The starting design was a nanobody, a single antibody domain, directed at the molybdopterin synthase sulfur carrier subunit of Trichuris. Residues are numbered sequentially along each chain, not by an antibody convention.

Target sequence: MDVDASTEQSQIFVKLLFFASARELAHCSSVRLPISIQAAHRKLTGGELKAFIVERFPRLTSIAESCLLAVALNYVDTDDSVELYDGVEVALIPPISGG

Starting nanobody sequence: QVQLQESGGGLVQAGGSLRLSCAASGNIGSNFLLGWYRQAPGKEREFVAGIGRKLTRYADSVKGRFTISRDNAKNTVYLQMNSLKPEDTAVYYCAALNLLTMGSYWGQGTQVTVSS

A model of the two together, with the target as the first chain:
Amino acid sequence: MDVDASTEQSQIFVKLLFFASARELAHCSSVRLPISIQAAHRKLTGGELKAFIVERFPRLTSIAESCLLAVALNYVDTDDSVELYDGVEVALIPPISGG
Amino acid sequence: QVQLQESGGGLVQAGGSLRLSCAASGNIGSNFLLGWYRQAPGKEREFVAGIGRKLTRYADSVKGRFTISRDNAKNTVYLQMNSLKPEDTAVYYCAALNLLTMGSYWGQGTQVTVSS
Repeated sequence: MDVDASTEQSQIFVKLLFFASARELAHCSSVRLPISIQAAHRKLTGGELKAFIVERFPRLTSIAESCLLAVALNYVDTDDSVELYDGVEVALIPPISGG
Repeated sequence: QVQLQESGGGLVQAGGSLRLSCAASGNIGSNFLLGWYRQAPGKEREFVAGIGRKLTRYADSVKGRFTISRDNAKNTVYLQMNSLKPEDTAVYYCAALNLLTMGSYWGQGTQVTVSS
């Protein structure tokens, strides 16, 4: 029996977490961010994922280059391949300025 | 609640080694991102090394010289620093980020001074 195409997931939702100044710039501490199934399947790099996030949250542009990225409780470097699935935590962690 | 206490800093000659420890009070289980940051005089605090569930990450300036590790039984995070350079001189801070609660916890810092 063929599965109705309308029941297939066309997107996943990642749980995007904003720490420190990222929270101030995003005006929230967390948000569910939709990502197309095609993008999730493509296995984005950390740099591509960060760019995707900044495209949707342009106010983060000023800190984006310096932000650390973590996916599923692992730090992710610019060239690392990331595994995205529905509900995965994605954290943006800017460096903390000292006084 | 988590409290962090760094130790193991000190004065060392260039090329030497130090091992920093960060003892946590309270549970720093699998829902935490752990890391080391440093702040040199007159500079912004910068990321040095981090360890998540199983993967590590290093700043480019310390790759190949520093190693982060954790001992869950001792509730402790370590930073092994080899081939130290004068530019590594800074106060080193341990950090723990709880991704479930969004809590951030920091130690008071330990001074590392590398003489030329």

All structures here were computed, and every statement about binding is a prediction from those models, not a measurement.

The nanobody's CDR2 lay along a target loop. The backbone of its residues 53 to 55 hydrogen-bonded to the target's Asn74, and Arg53 also paired backbone to backbone with the target's Leu73. The binder's Arg57 and Lys63 formed salt bridges with the target's Asp77. Leu33 of CDR1 rested on the target's Ala70, Leu73 and Tyr75, and framework Phe47 on its Leu68. In CDR3, Leu97, Leu99 and Met102 covered a hydrophobic target patch comprising Leu17, Phe18, Phe19, Leu73 and Ile93.

Each round made one mutation in the incumbent, the best design up to that point.

## Round 1: Leu34Ile

Leu34Ile, in CDR1, left predicted binding essentially unchanged. Leucine had only grazed the target's Tyr75, whereas isoleucine hydrogen-bonded to it through its backbone, a group both residues possess. The binder's Leu99 also picked up the target's Ala91, but these additions brought no clear benefit, and leucine stayed.

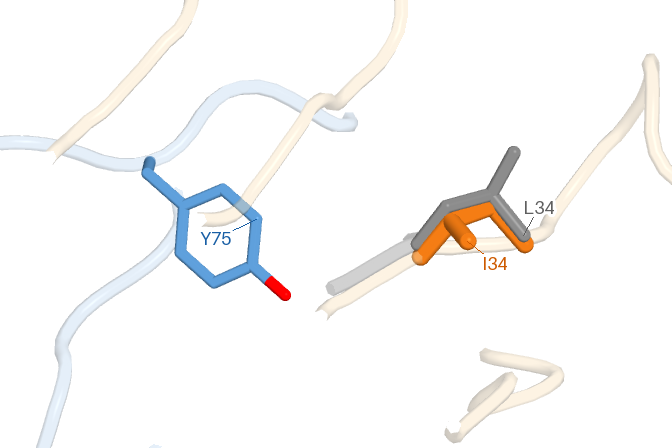
Leu34Ile beside the target's Tyr75, with the old side chain in gray, the new one in orange and target residues in blue. The close-ups each come from a single predicted structure, whose polar contacts are dashed; the description keeps to bonds found in a majority of the models.

## Round 2: Gly52Glu

With Gly52Glu, in CDR2, the design fell far behind in the prediction. Glycine had lightly brushed the target's Leu73, Asn74 and Tyr75, and the mutant could not be placed with confidence. A long, charged side chain probably had no room so close to that loop. Glycine was kept.

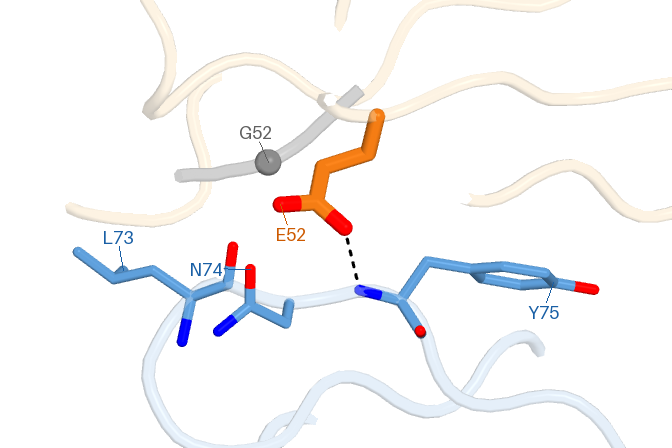
Gly52Glu with the target's Leu73, Asn74 and Tyr75.

## Round 3: Leu55Ala

Leu55Ala came out level in the prediction. Like leucine, alanine at this CDR2 position lay against the target's Asn74 and hydrogen-bonded to it through the backbone. The outer part of the leucine side chain therefore seemed to contribute little. The incumbent stood.

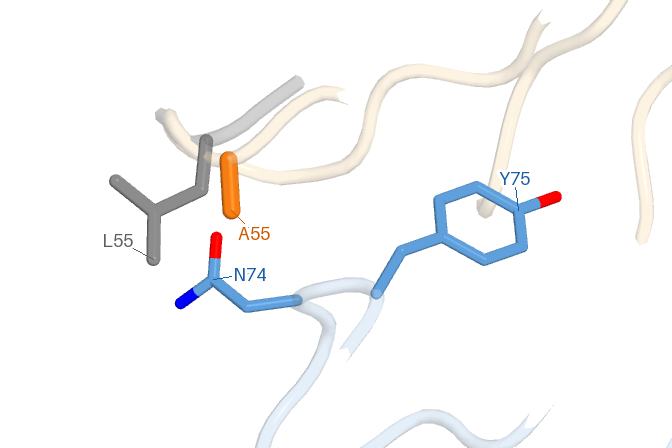
Leu55Ala near the target's Asn74 and Tyr75.

## Round 4: Leu97Met

Predicted binding was about the same after Leu97Met, in CDR3. Leucine had rested on the target's Ile93, while the more flexible methionine reached its Phe19 and Ile96 instead. The binder's Leu99 also met the target's Ala91. One set of hydrophobic contacts had apparently been traded for an equivalent one, and the mutation was not adopted.

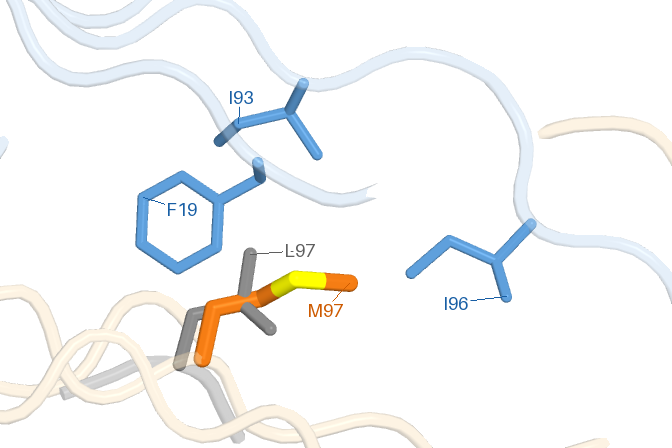
Leu97Met among the target's Phe19, Ile93 and Ile96.

## Round 5: Ser104Gln

Ser104Gln made no appreciable difference to predicted binding. Serine, in CDR3, had scarcely reached the target's Phe19, and the longer glutamine lay against it. A polar amide may gain little from meeting an aromatic ring in this way. Serine remained.

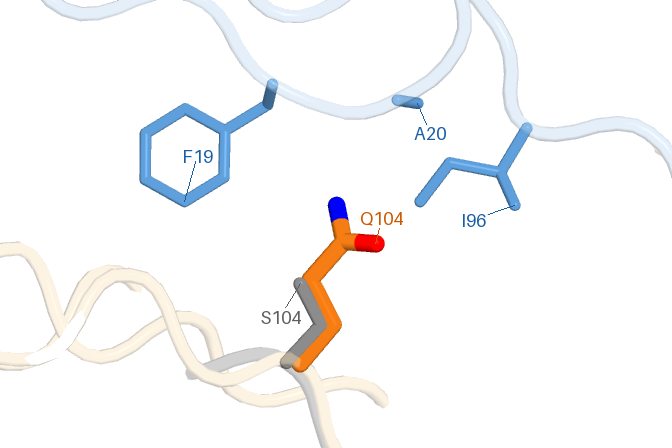
Ser104Gln with the target's Phe19, Ala20 and Ile96.

## Round 6: Leu97Phe

Leu97Phe came out ahead in the prediction and became the incumbent. Phenylalanine retained leucine's contact with the target's Ile93 and added its Phe19. Methionine had reached Phe19 only while giving up Ile93, so the advantage plausibly came from a broad, rigid ring that spanned both.

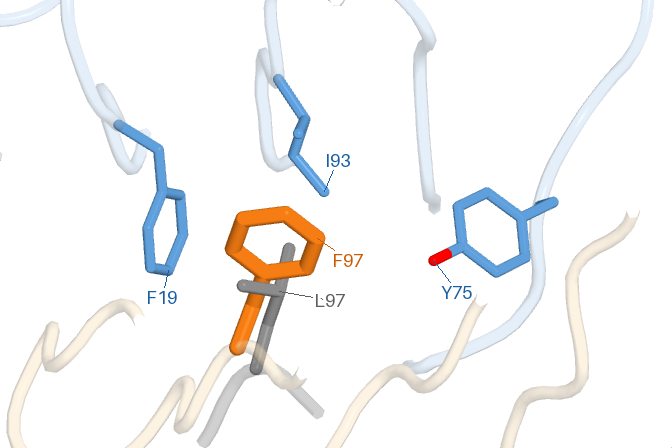
Leu97Phe with the target's Phe19, Tyr75 and Ile93.

## Round 7: Leu33Phe

Leu33Phe, in CDR1, sharply reduced predicted binding and was discarded. Leucine had nestled against the target's Ala70, Leu73 and Tyr75, but with phenylalanine no reliable arrangement of the complex emerged. The site was probably too confined for a ring, even a hydrophobic one.

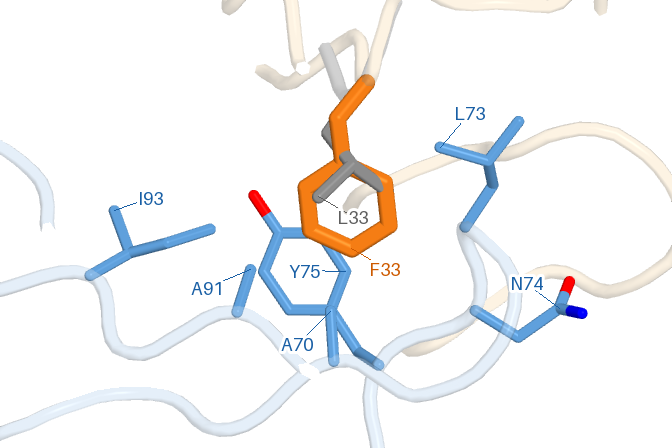
Leu33Phe among target residues including Ala70, Leu73 and Tyr75.

## Round 8: Phe97Val

Phe97Val put the design far behind the incumbent in the prediction. Valine still touched the target's Phe19 and Ile93, although the binder's Met102 lost contact with the target's Phe18. Reaching the same partners was evidently not enough, perhaps because the small side chain covered much less of them. Phe97 was retained.

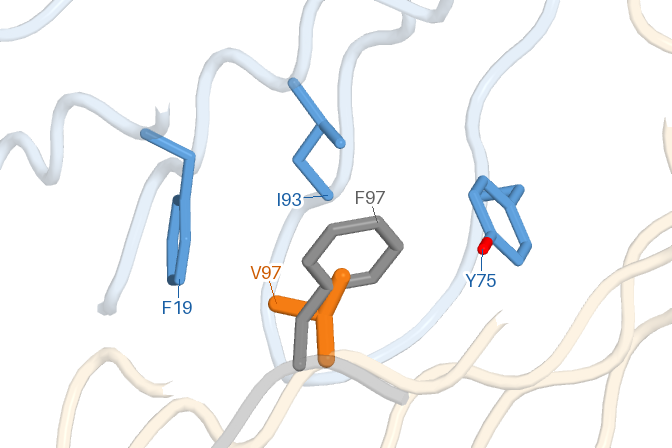
Phe97Val with the target's Phe19, Tyr75 and Ile93.

## Round 9: Arg53Leu

The prediction scarcely moved with Arg53Leu, in CDR2. Leucine preserved arginine's packing against the target's Leu73 and its backbone hydrogen bonds to Leu73 and Asn74. This suggested that the main chain mattered here and the positive charge was dispensable. With nothing gained, arginine stayed.

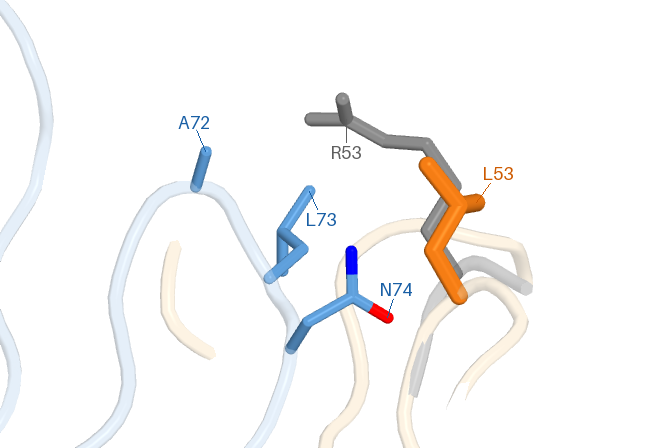
Arg53Leu beside the target's Ala72, Leu73 and Asn74.

## Round 10: Gly50Leu

Predicted binding dropped steeply with Gly50Leu, in CDR2. Glycine had made only glancing contact with the target's Tyr75, and the mutant gave no trustworthy model of the complex. The absence of a side chain may have been what left room for the tyrosine. The incumbent kept Gly50.

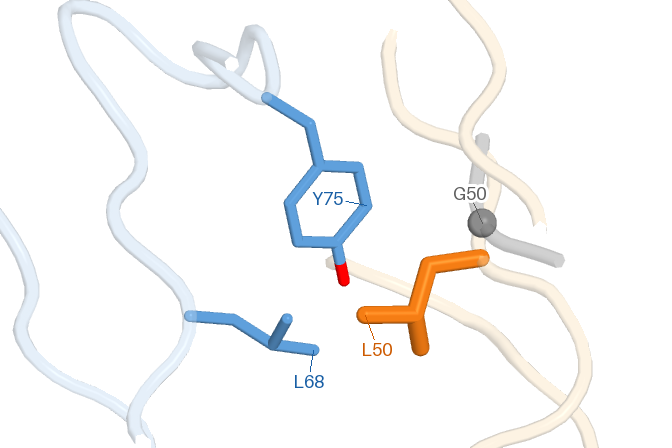
Gly50Leu with the target's Leu68 and Tyr75.

## Round 11: Leu33Tyr

Leu33Tyr came out far behind in the prediction and was set aside. In place of leucine's fit against the target's Ala70, Leu73 and Tyr75, there was again no dependable binding position. Since phenylalanine had behaved alike, the shared ring was a likelier cause than tyrosine's hydroxyl group.

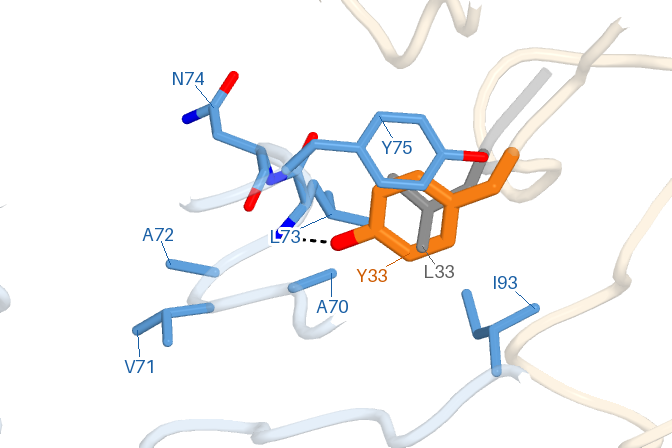
Leu33Tyr beside the target's Ala70 to Tyr75 and Ile93.

## Round 12: Gly52Ala

Gly52Ala greatly reduced predicted binding. Alanine still brushed the target's Leu73 and Asn74, though no longer Tyr75. The binder's neighboring Arg53 lost its packing on the target's Leu73 and its backbone hydrogen bonds to Leu73 and Asn74. Even a methyl group apparently pushed the loops apart or altered a backbone shape that glycine allowed, in keeping with the glutamate result. Glycine stayed.

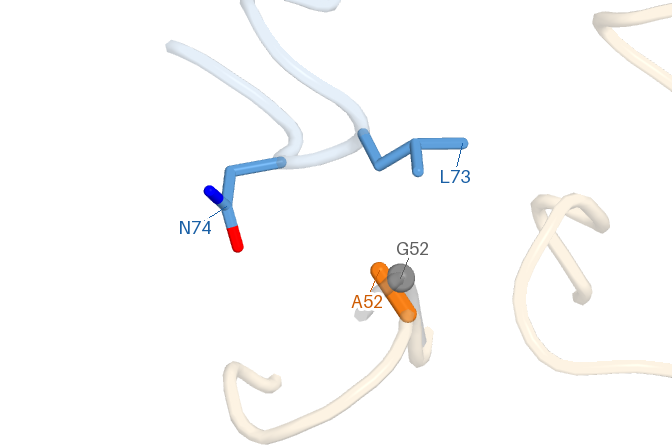
Gly52Ala with the target's Leu73 and Asn74.

## Round 13: Met102Val

Met102Val, in CDR3, improved predicted binding and was carried forward alongside Phe97. In the incumbent, methionine had touched the target's Leu17, Phe18, Phe19 and Ser29, and valine kept all but Phe18. The contacts alone did not explain the gain. Possibly a compact hydrophobic side chain settled into place with less loss of flexibility.

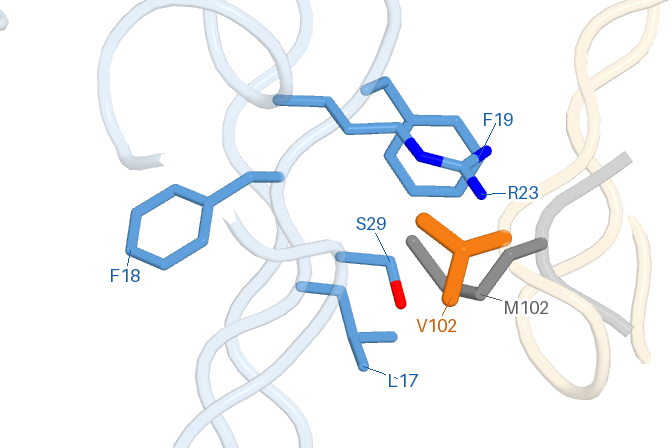
Met102Val among the target's Leu17, Phe18, Phe19, Arg23 and Ser29.

## Round 14: Val102Asn

After Val102Asn, the design trailed far behind in the prediction. Asparagine hydrogen-bonded to the backbone of the target's Phe18 and Ser29, and its own backbone bonded to the target's Arg23. It still lay against Ser29 but gave up valine's packing on Leu17 and Phe19. Polar groups must shed water to form such bonds, which probably left too little gain to repay the lost hydrophobic contact. Valine was kept.

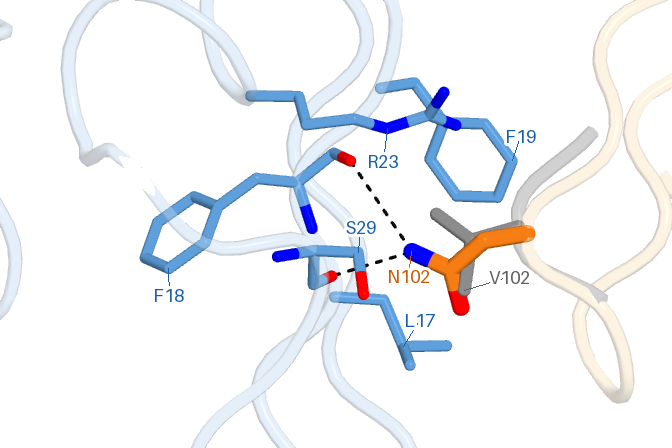
Val102Asn with the target's Leu17, Phe18, Phe19, Arg23 and Ser29.

## Round 15: Leu33Ile

Leu33Ile reduced predicted binding, though less severely than the aromatic substitutions. Isoleucine held on to the target's Leu73 and Tyr75 but exchanged Ala70 for Ile93, and the binder's Trp106 lost contact with the target's Ser97. Because these isomers differ in branching and not size, the site appeared to select for shape as well. Leucine remained.

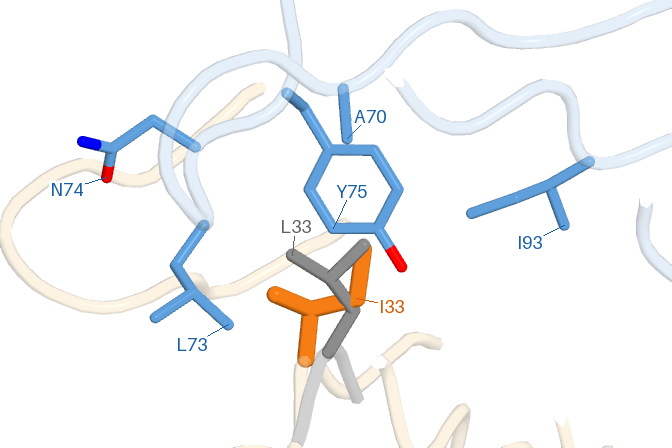
Leu33Ile with the target's Ala70, Leu73, Tyr75 and Ile93.

## Round 16: Leu99Phe

With Leu99Phe, in CDR3, the design moved ahead in the prediction and became the incumbent. The ring kept leucine's contacts with the target's Leu17, Phe19 and Leu73 and extended to its strand residues Glu89 and Ala91. Elsewhere, the binder's Leu33 exchanged the target's Ala70 for Asn74, while framework Tyr37 gained packing on the target's Leu68 and a hydrogen bond to its Tyr75. Fuller coverage of the patch and this resettling may both have helped.

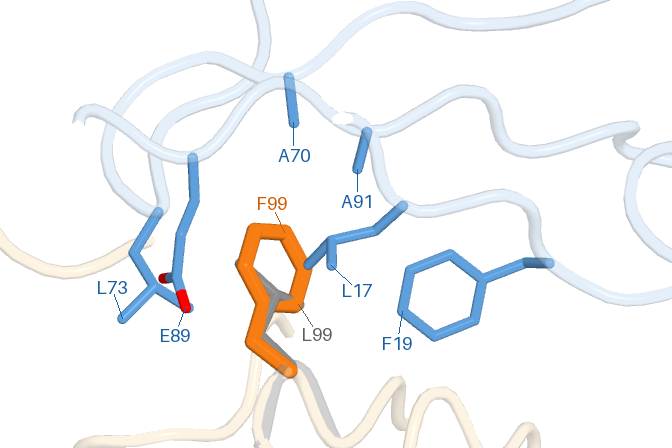
Leu99Phe with the target's Leu17, Phe19, Leu73, Glu89 and Ala91.

## Round 17: Arg57Lys

Arg57Lys, in CDR2, left predicted binding about where it was. Lysine preserved the packing on the target's Tyr75 and the salt bridge to Asp77, no longer packed against that aspartate, and added a bridge to the target's Asp80. Either positive residue seemed to suit this acidic loop, and arginine stayed.

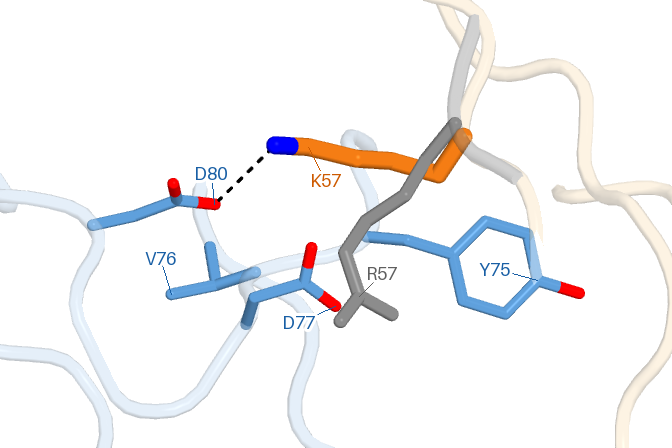
Arg57Lys near the target's Tyr75, Asp77 and Asp80.

## Round 18: Val102Asp

Predicted binding was much reduced by Val102Asp. In the current incumbent, valine lay against the target's Leu17, Phe18, Phe19 and Ser29, with a backbone hydrogen bond to Arg23. Aspartate kept only that bond, and the binder's Tyr37 lost its hydrogen bond to the target's Tyr75. As with asparagine, a polar group seemed a poor substitute for hydrophobic packing, despite the arginine nearby. The mutation was dropped.

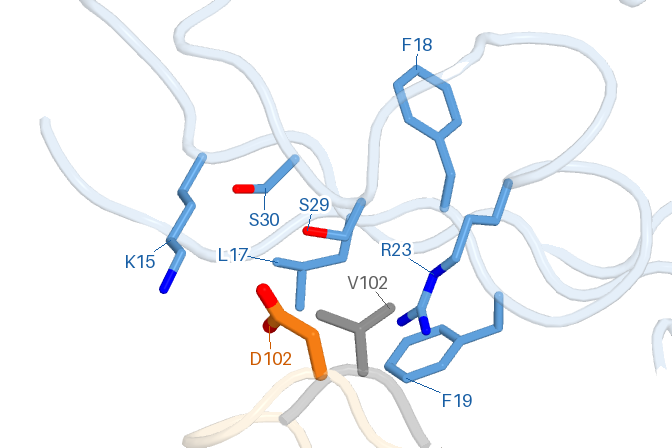
Val102Asp among target residues including Leu17, Phe18, Phe19, Arg23 and Ser29.

## Round 19: Leu55Thr

Leu55Thr was roughly even with the incumbent in the prediction. Threonine kept the backbone hydrogen bond to the target's Asn74 but not the packing. The binder's Arg57 gained a hydrogen bond to the backbone of the target's Val76, while its Tyr37 lost the bond to the target's Tyr75 and its Trp106 drew away from the target's Pro95. As with alanine, the side chain appeared to matter little, and leucine stayed.

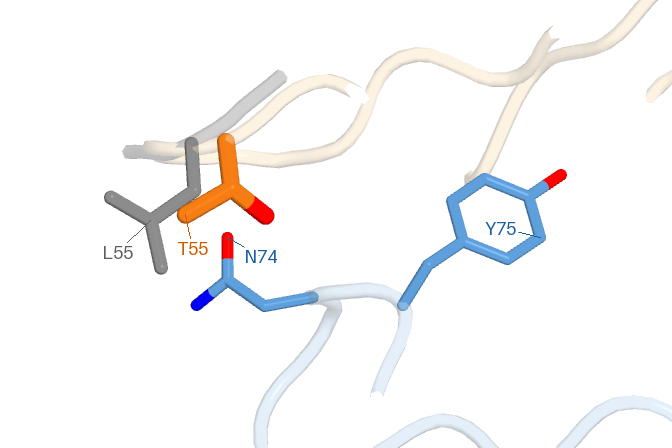
Leu55Thr beside the target's Asn74 and Tyr75.

## What the target favored

The best design, from round 16, carried Leu97Phe, Met102Val and Leu99Phe. It came out far ahead of the start in the prediction, and its interface was modelled with confidence.

Final nanobody sequence: QVQLQESGGGLVQAGGSLRLSCAASGNIGSNFLLGWYRQAPGKEREFVAGIGRKLTRYADSVKGRFTISRDNAKNTVYLQMNSLKPEDTAVYYCAAFNFLTVGSYWGQGTQVTVSS

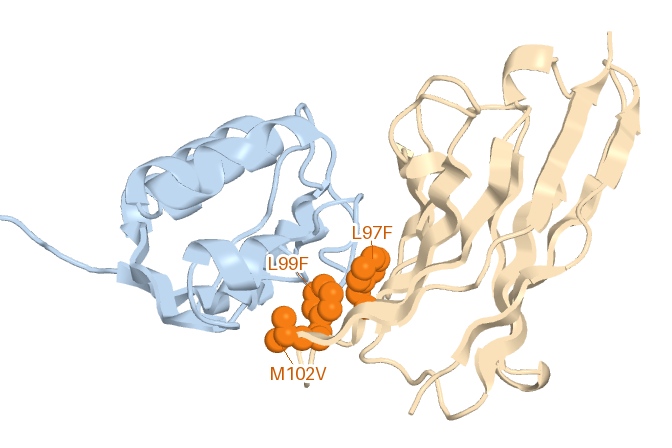
The final complex, with the target in pale blue, the binder in pale orange and the side chains that differ from the start as orange spheres.

The predictions favored hydrophobic CDR3 side chains on the target patch around Leu17, Phe19 and Ile93: broad aromatic rings at binder positions 97 and 99, and compact valine at 102. Shrinking residue 97 to valine, or placing asparagine or aspartate at 102, was strongly disfavored.

Along the target loop from Leu73 to Asp77, they favored a close fit supported by backbone hydrogen bonds from binder residues 53 to 55. Side chains at 53 and 55 tolerated the changes tried, and either arginine or lysine served at 57, opposite the target's Asp77. The framework's Tyr37, Phe47 and Trp106 added packing, although they were never varied. Above all, the predictions favored leaving this region uncrowded, with glycine at binder positions 50 and 52, and leucine at 33 in preference to isoleucine or an aromatic ring.